# Mutating an antibody Fv against a PqqD family peptide chaperone

The target was the HPr-rel-A system PqqD family peptide chaperone.

Target sequence: MNEASHLWYVPESGSLVWRSFDSYSLLYNERSGNTHVLDPLSREILDLLQESPRDERALLQELTSLVGDDDPEALREAIGEALVAFDSAGLIFPAYHS

Starting Fv, numbered sequentially along each chain: VH: EVQLLESGGGLVQPGGSLRLSCAVSGISITYYSFNWVRQAPGKGLEWIGIINPDGSTSYATWAKGRFTISRDNSKNTVYLQMNSLRAEDTAVYYCARALVGFLSINGMGLWGQGTLVTVSS VL: DIQMTQSPSSVSASVGDRVTITCQSSPSDIIVLVSWYQQKPGKAPKLLIYENNILQSGVPSRFSGSGSGTDFTLTISSLQPEDFATYYCGGSDISSFSLTFGGGTKVEIK

Structure prediction before any mutation:
Amino acid sequence: MNEASHLWYVPESGSLVWRSFDSYSLLYNERSGNTHVLDPLSREILDLLQESPRDERALLQELTSLVGDDDPEALREAIGEALVAFDSAGLIFPAYHS
Amino acid sequence: EVQLLESGGGLVQPGGSLRLSCAVSGISITYYSFNWVRQAPGKGLEWIGIINPDGSTSYATWAKGRFTISRDNSKNTVYLQMNSLRAEDTAVYYCARALVGFLSINGMGLWGQGTLVTVSS
Amino acid sequence: DIQMTQSPSSVSASVGDRVTITCQSSPSDIIVLVSWYQQKPGKAPKLLIYENNILQSGVPSRFSGSGSGTDFTLTISSLQPEDFATYYCGGSDISSFSLTFGGGTKVEIK
């Protein structure tokens, strides 16, 4: 539960520029100058975080509503892996920094 | 915790067929894409193809028509069907789970141990 | 399918050296994203870097990736004994949804 308590957010500056295609999205990060390519699930995770800060539990609840809960443990792990990737890429930040 | 285990390798004659399995444990394959990659003895890595959660696939041009990737979520297993096998197909065959977070074709973060296929007359 | 030309095919280096490995994609009019893998004898490959420059979790920070367009680089800032291995780039063509490996680079002890 402690690892899941991180409140993740996308910085306020509107630094992310999107272009959508049928099966993927391009994301340009204006702060880093990097371009990323995302699948629909990962795009939805970032959309939710752009809307407001969320922890992993909240993401799981919202994504379960969208894609179903055929295997909640697999979905939770996929969300966790995506968050690690986004953090490593400098796309999201934890709110509990001291 | 999460493990990929390839099986079904062995000795097969030229022109033969073989189906490899990638049994996944520790997590359901439902939300993940999987790749097959081969490596001939003493040679480099060669990508075969990928299968996505919705069952869609993509293959290296050389593999199209002879190799088919499928999945069975109820058995938590991914398969590689190989037909019209040739000596050049002798290799260790790996399955690998695609990355999550970014587009699945972008890389392979978790690999099985591989299974050896030998095509010999 | 795209081509990934990896160089050098081998490099002889000492512990503490900076090692640079390159991959070049062709044709030049295709958007390619690069991943980098390490492989030791008898073992499966291990992912180091994906999407050109993102470090995989658990990979030491001495590994870094750079490049865009058609020219991509893996750098080991200070070679350690455990880094003697063969390295591969993987070029991902997002439009055709396919991947091509480079030919590999063997990093050997001098």

All structures and binding effects described here came from computation, and none was measured.

Trial 1. Phenylalanine went in place of light Leu33, which rested on target Val37, and tyrosine in place of light Glu51, which hydrogen-bonded to target His36 and the Val37 backbone. The pair was predicted to weaken binding and was dropped. The tyrosine kept the His36 bond but not the backbone bond, while the phenylalanine only grazed target Thr35 and Val37. Rings may have fitted poorly against this strand, though neither mutation was tested alone.

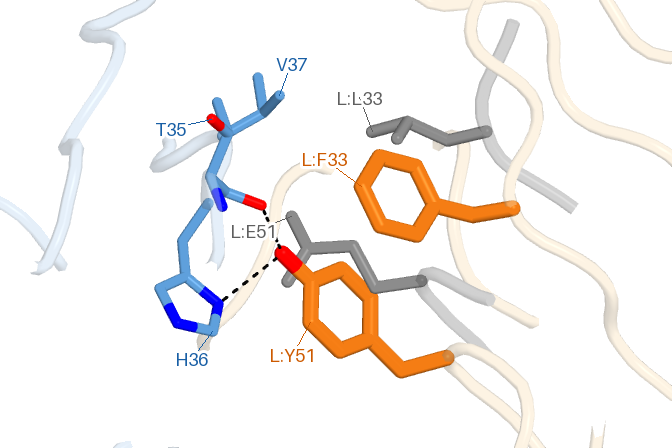
Phenylalanine in place of light Leu33 and tyrosine in place of light Glu51, with old side chains gray, new ones orange, and target Thr35, His36 and Val37 blue. The close-ups each come from a single predicted structure, whose polar contacts are dashed; the description keeps to bonds found in a majority of the models.

Trial 2. Proline went in place of heavy Ser28, a hydrogen-bond partner of target Asp71, and valine in place of light Tyr50, which brushed target Ala85. When both entered the template, predicted binding held steady, and neither was kept. Proline lay against target Asp71 and Ala74, perhaps offsetting the lost bond, and valine made no lasting contact.

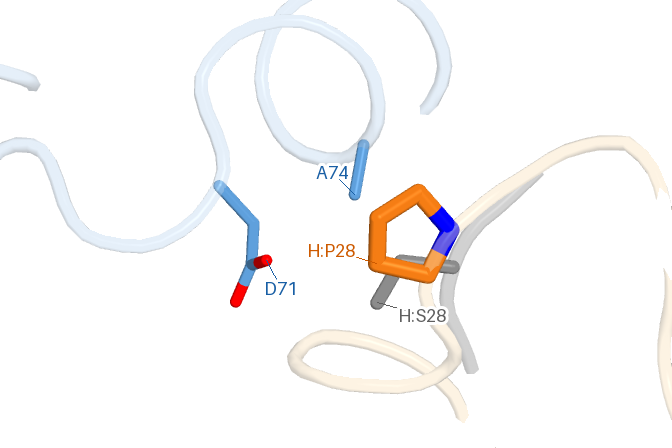
Proline in place of heavy Ser28, with target Asp71 and Ala74.

Trial 3. Tyrosine was tried in place of light Ile94, which sat against target Tyr24 and Val37. The variant performed on par with the template in the predictions and was not adopted. The ring met the same residues, suggesting that extra bulk added little here.

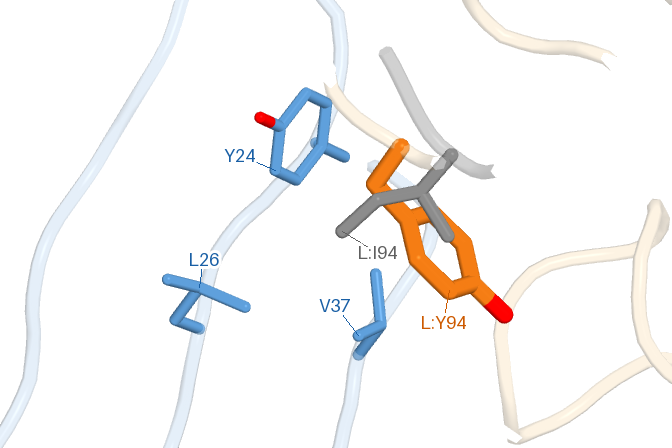
Tyrosine in place of light Ile94, with target Tyr24, Leu26 and Val37.

Trial 4. Alanine went in place of light Ser57, which only skimmed target Val84. The computed effect on binding was neutral, so the template stood. Alanine had no stable contact, and although the light Ile94 backbone gained a hydrogen bond to target Tyr24, the mutated position seemed too peripheral to matter much.

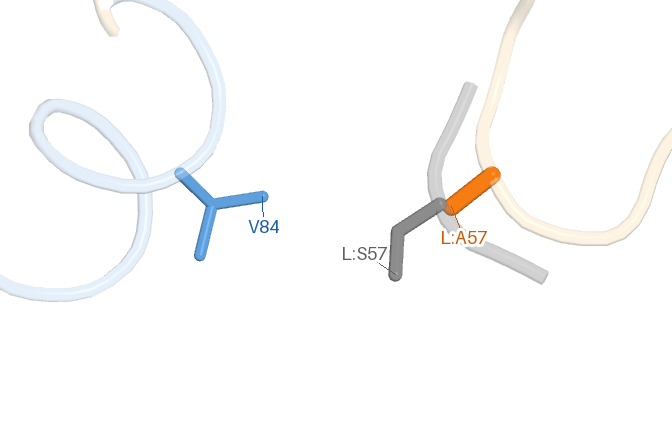
Alanine in place of light Ser57, with target Val84.

Trial 5. Leucine went in place of heavy Gly101, whose backbone hydrogen-bonded to target Ser42, and aspartate in place of light Asn53, which lightly touched target Asn34. Incorporating them was predicted to reduce affinity, and both were discarded. Leucine reached target Ala85 and Phe86 but lost the Ser42 bond, aspartate found no steady partner, and light Leu33 left target Val37. A side chain at the glycine may have shifted CDR-H3, but this trial could not separate the two mutations.

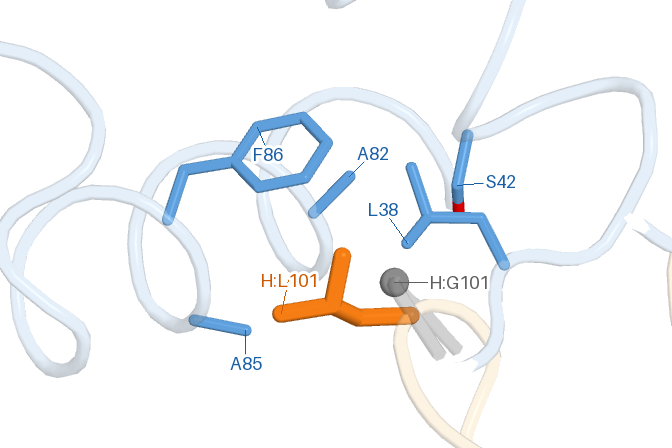
Leucine in place of heavy Gly101, with target Leu38, Ser42, Ala82, Ala85 and Phe86.

Trial 6. Tryptophan went in place of heavy Tyr32, a CDR-H1 residue that lay on target Ala78 and hydrogen-bonded to its backbone. The mutation made the modelled interaction stronger, and this variant became the template. Tryptophan covered target Ala74, Glu77 and Ala78 and hydrogen-bonded to Glu81, which also gained a bond from the heavy Val100 backbone. The small alanines probably left room for a broad ring along the helix, while the indole NH offered the glutamate a donor.

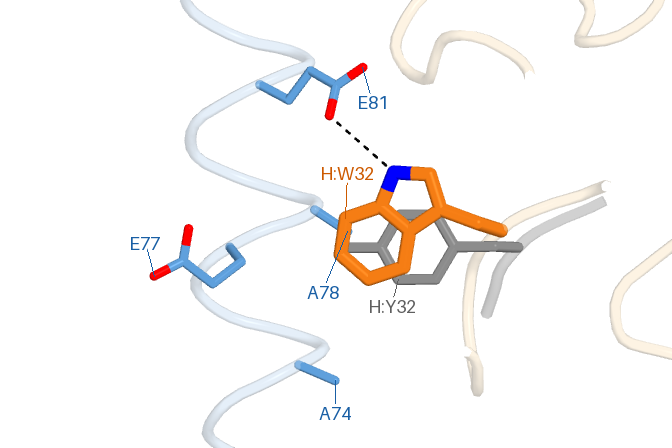
Tryptophan in place of heavy Tyr32, with target Ala74, Glu77, Ala78 and Glu81.

Trial 7. Leucine alone went in place of heavy Gly101, the backbone partner of target Ser42. It was predicted to weaken binding greatly, and glycine stayed. Leucine again traded the Ser42 bond for contact with target Ala85 and Phe86. Heavy Trp32 lost its Glu81 bond and Ala74 contact on the target, and heavy Thr30 lost a bond to target Asp71. The loop apparently needed glycine's small size or flexibility to seat the surrounding residues.

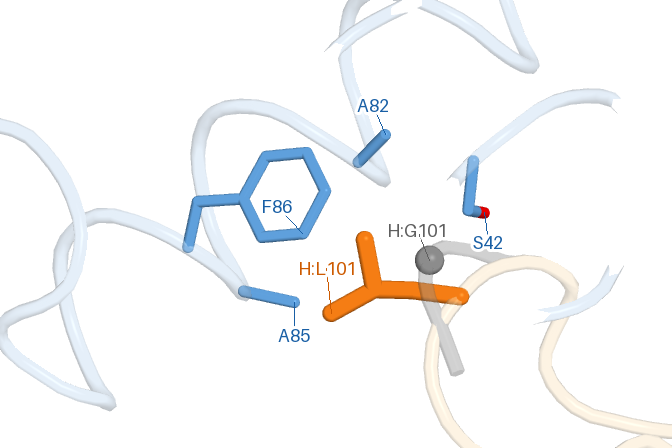
Leucine in place of heavy Gly101, with target Ser42, Ala82, Ala85 and Phe86.

Trial 8. Aspartate went in place of heavy Gly101, and leucine in place of heavy Phe102. The glycine bonded to target Ser42, and the phenylalanine nestled among target His36, Leu38, Ala85, Phe86, Ala89 and Leu91. With both introduced, predicted binding declined sharply, and the template was retained. Aspartate lay against target Ala82 and Ala85, while leucine only brushed the target from His36 to Asp39. A charge beside nonpolar residues and a vacated pocket were both plausible costs.

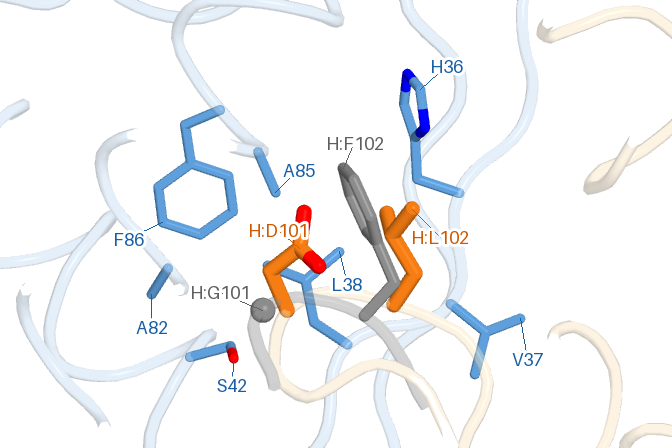
Aspartate in place of heavy Gly101 and leucine in place of heavy Phe102, with target residues including His36, Leu38, Ser42, Ala82 and Ala85.

Trial 9. Isoleucine went in place of heavy Leu99, which grazed target Glu81, and valine in place of light Ile94, which contacted target Tyr24 and Val37. The variant was predicted to perform better than the template and replaced it. Both new residues kept the old contacts. Elsewhere, the heavy Phe102 backbone took over the bond to target Ser42 from heavy Gly101 and gained another to the target Asp39 backbone. Light Ile31 met target Leu26, while light Asn53 lost a bond to target Asn34. Subtle reseating of the loops may have explained the gain, which could not be assigned to either mutation.

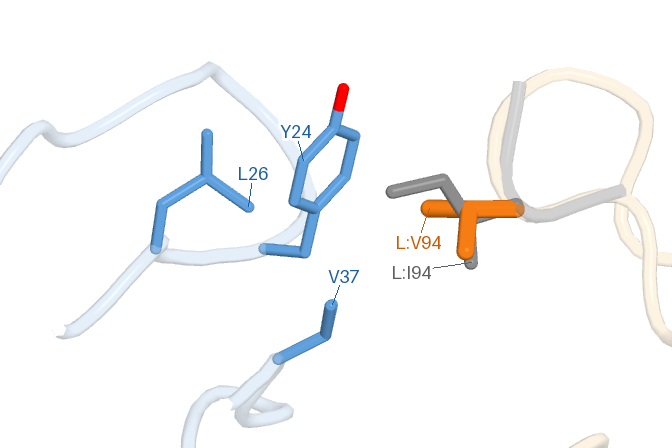
Valine in place of light Ile94, with target Tyr24, Leu26 and Val37.

Trial 10. Histidine went in place of heavy Phe102, which filled the largely nonpolar pocket and bonded through its backbone to target Asp39 and Ser42. The computed effect was strongly unfavorable for binding, so phenylalanine remained. Histidine sat outside the pocket, touching target Asp39 and Leu41 and hydrogen-bonding to the former, and heavy Leu103 lost its packing against target Val37 and Asp39. Polar contacts probably could not repay the loss of a buried hydrophobic ring.

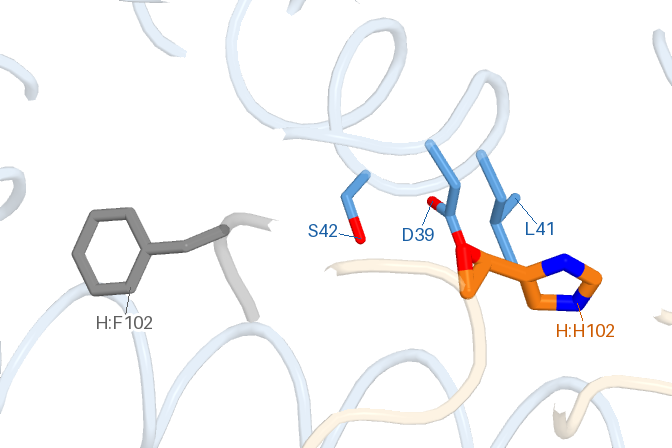
Histidine in place of heavy Phe102, with the old binder overlaid on the new pose beside target Asp39, Leu41 and Ser42.

Trial 11. Proline went in place of heavy Val100, which touched target Ala78 and Glu81 and bonded to the latter through its backbone. Relative to the template, the modelled interaction became much weaker, and valine was kept. Proline preserved the packing but, having no backbone NH, could not donate that bond. The bonds from heavy Trp32 to target Glu81 and heavy Phe102 to target Asp39 also vanished, suggesting that the disturbance spread.

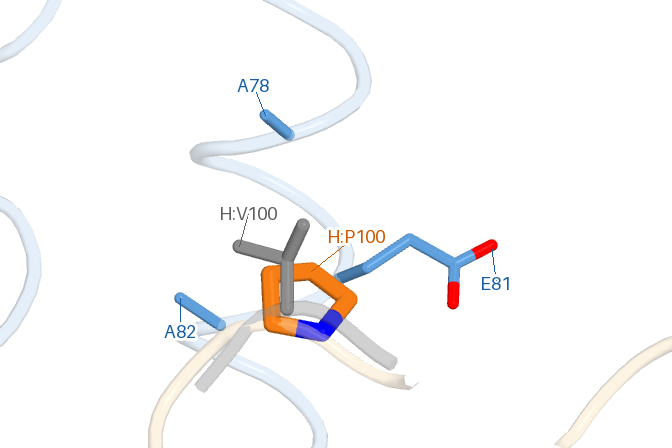
Proline in place of heavy Val100, with target Ala78, Glu81 and Ala82.

Trial 12. Lysine went in place of heavy Ser28, which bonded to target Asp71, and asparagine in place of heavy Trp32, which spanned the target helix from Ala74 to Glu81. Incorporating both was predicted to reduce affinity substantially, and neither was carried forward. Lysine formed a salt bridge with target Asp71 and touched Ala74, but asparagine hardly reached Glu81, and heavy Val100 and Phe102 lost their backbone bonds to the target. Losing the large ring likely outweighed the new charge pair, although lysine's own effect was not isolated.

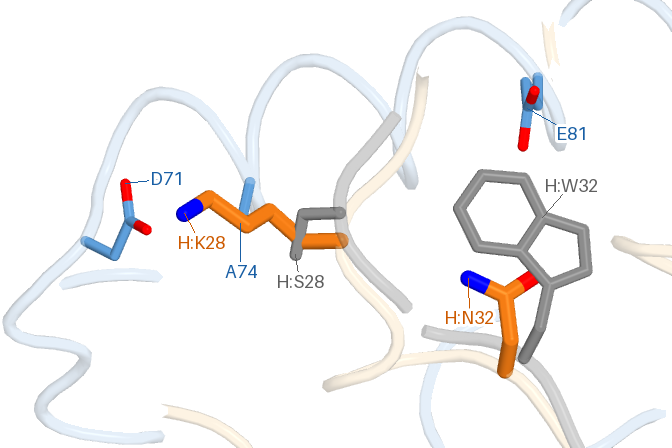
Lysine in place of heavy Ser28 and asparagine in place of heavy Trp32, with the old binder overlaid on the new pose beside target Asp71, Ala74 and Glu81.

Trial 13. Tyrosine returned in place of heavy Trp32, which covered target Ala74, Glu77 and Ala78 and bonded to Glu81. The reversal was predicted to weaken binding and was not kept. Tyrosine engaged only target Ala78, and the backbone bonds from heavy Val100 to target Glu81 and heavy Phe102 to target Asp39 disappeared. As in trial 6, tryptophan's reach seemed to matter beyond aromatic character alone.

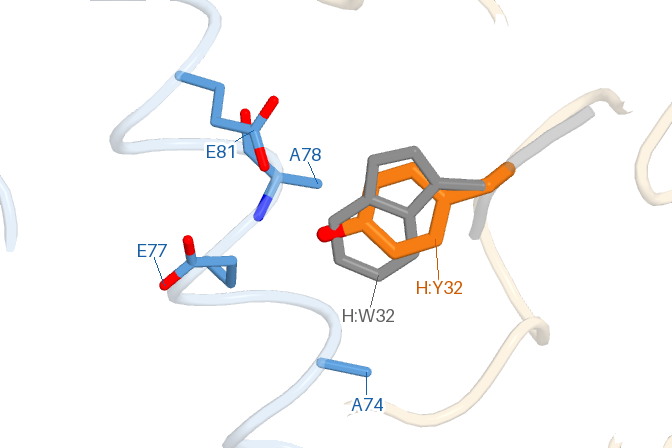
Tyrosine in place of heavy Trp32, with target Ala74, Glu77, Ala78 and Glu81.

Trial 14. Histidine went in place of heavy Trp32, which lay along that same helix, and isoleucine in place of light Glu51, which bonded to target His36 and the Val37 backbone. When they were introduced, predicted binding declined steeply, leaving the template unchanged. The variant could not be placed reliably on the target, so no contacts were available to explain the result.

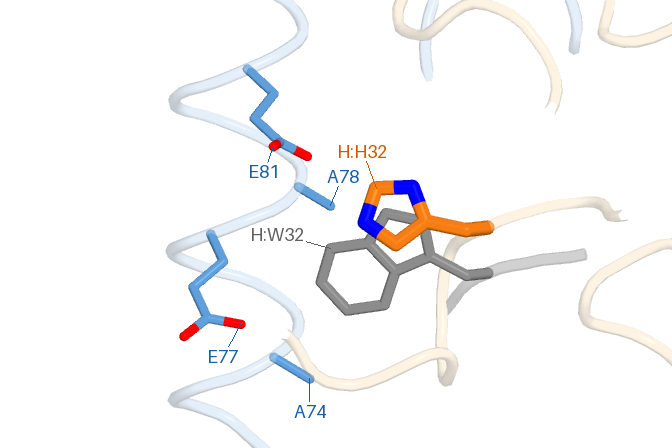
Histidine in place of heavy Trp32, with target Ala74, Glu77, Ala78 and Glu81.

Trial 15. Glutamate went in place of heavy Trp32, a hydrogen-bond donor to target Glu81. The variant performed far worse than the template in the predictions and was set aside. The new carboxylate sat near target Glu81, which lost its bond from heavy Val100, and heavy Ile27 left target Ala74. Charge repulsion probably compounded the loss of the ring's packing.

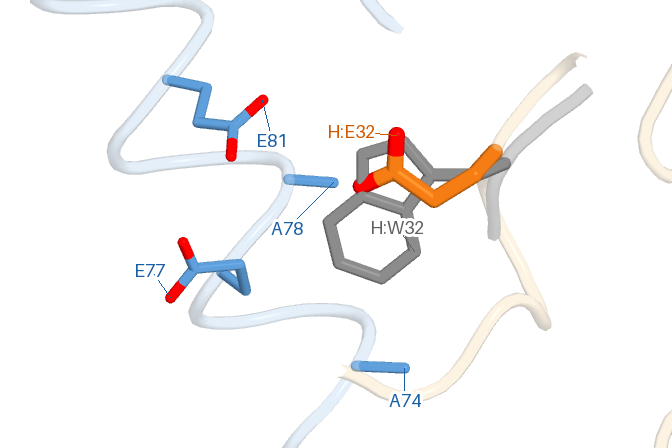
Glutamate in place of heavy Trp32, with target Ala74, Glu77, Ala78 and Glu81.

Trial 16. Alanine went in place of heavy Ile105, a CDR-H3 residue with no persistent target contact. The computed effect was unfavorable for binding, and isoleucine stayed. Alanine made no steady contact either, yet heavy Phe102 lost its backbone bonds to target Asp39 and Ser42. New contacts, including a salt bridge from heavy Arg97 to target Glu77, did not compensate. Isoleucine may have helped indirectly by supporting the loop's shape.

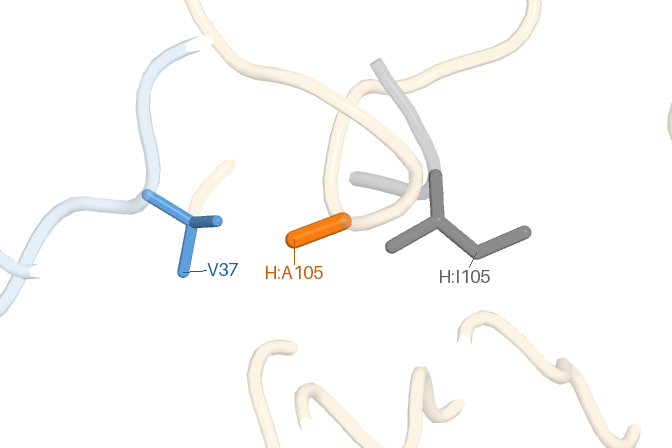
Alanine in place of heavy Ile105, with the old binder overlaid on the new pose beside target Val37.

The best design overall came from trial 9 and was predicted to bind far better than the starting Fv, with a confidently modelled interface. It carried tryptophan in place of heavy Tyr32, isoleucine in place of heavy Leu99 and valine in place of light Ile94.

Final design: VH: EVQLLESGGGLVQPGGSLRLSCAVSGISITYWSFNWVRQAPGKGLEWIGIINPDGSTSYATWAKGRFTISRDNSKNTVYLQMNSLRAEDTAVYYCARAIVGFLSINGMGLWGQGTLVTVSS VL: DIQMTQSPSSVSASVGDRVTITCQSSPSDIIVLVSWYQQKPGKAPKLLIYENNILQSGVPSRFSGSGSGTDFTLTISSLQPEDFATYYCGGSDVSSFSLTFGGGTKVEIK

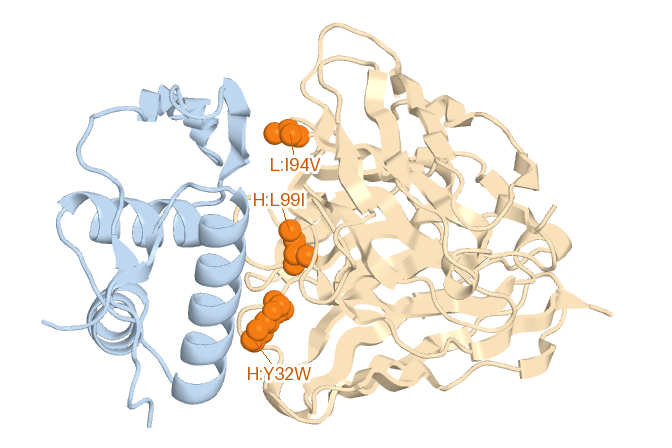
The whole final complex, with the target pale blue, the binder pale orange and the side chains that differ from the start as orange spheres.

The predictions favored a binder with two aromatic anchors. Heavy Phe102 filled the pocket lined by target His36, Leu38, Ala85, Phe86, Ala89 and Leu91. Heavy Trp32 covered the helix around target Ala78 and bonded to target Glu81, which also held a salt bridge with heavy Arg97. Beside these anchors, the models preferred a backbone NH at heavy 100, glycine at heavy 101 and isoleucine over alanine at heavy 105.

Along the target strand, heavy Leu103 paired with the backbone of target Val37, light Leu33 rested on that residue, and light Glu51 bonded to its backbone and to target His36. The first was never mutated and the other two changed only in double mutants, so their individual needs remained less certain. Heavy Ile99 and light Val94 were favored as a pair, while heavy 28 and light 50, 57 and 94 each tolerated a change.

The predictions argued against smaller or acidic residues at heavy 32, proline at heavy 100, added bulk at heavy 101 and smaller or more polar residues at heavy 102. They favored keeping both anchors seated and the CDR-H3 backbone bonds intact over gaining new contacts at their expense.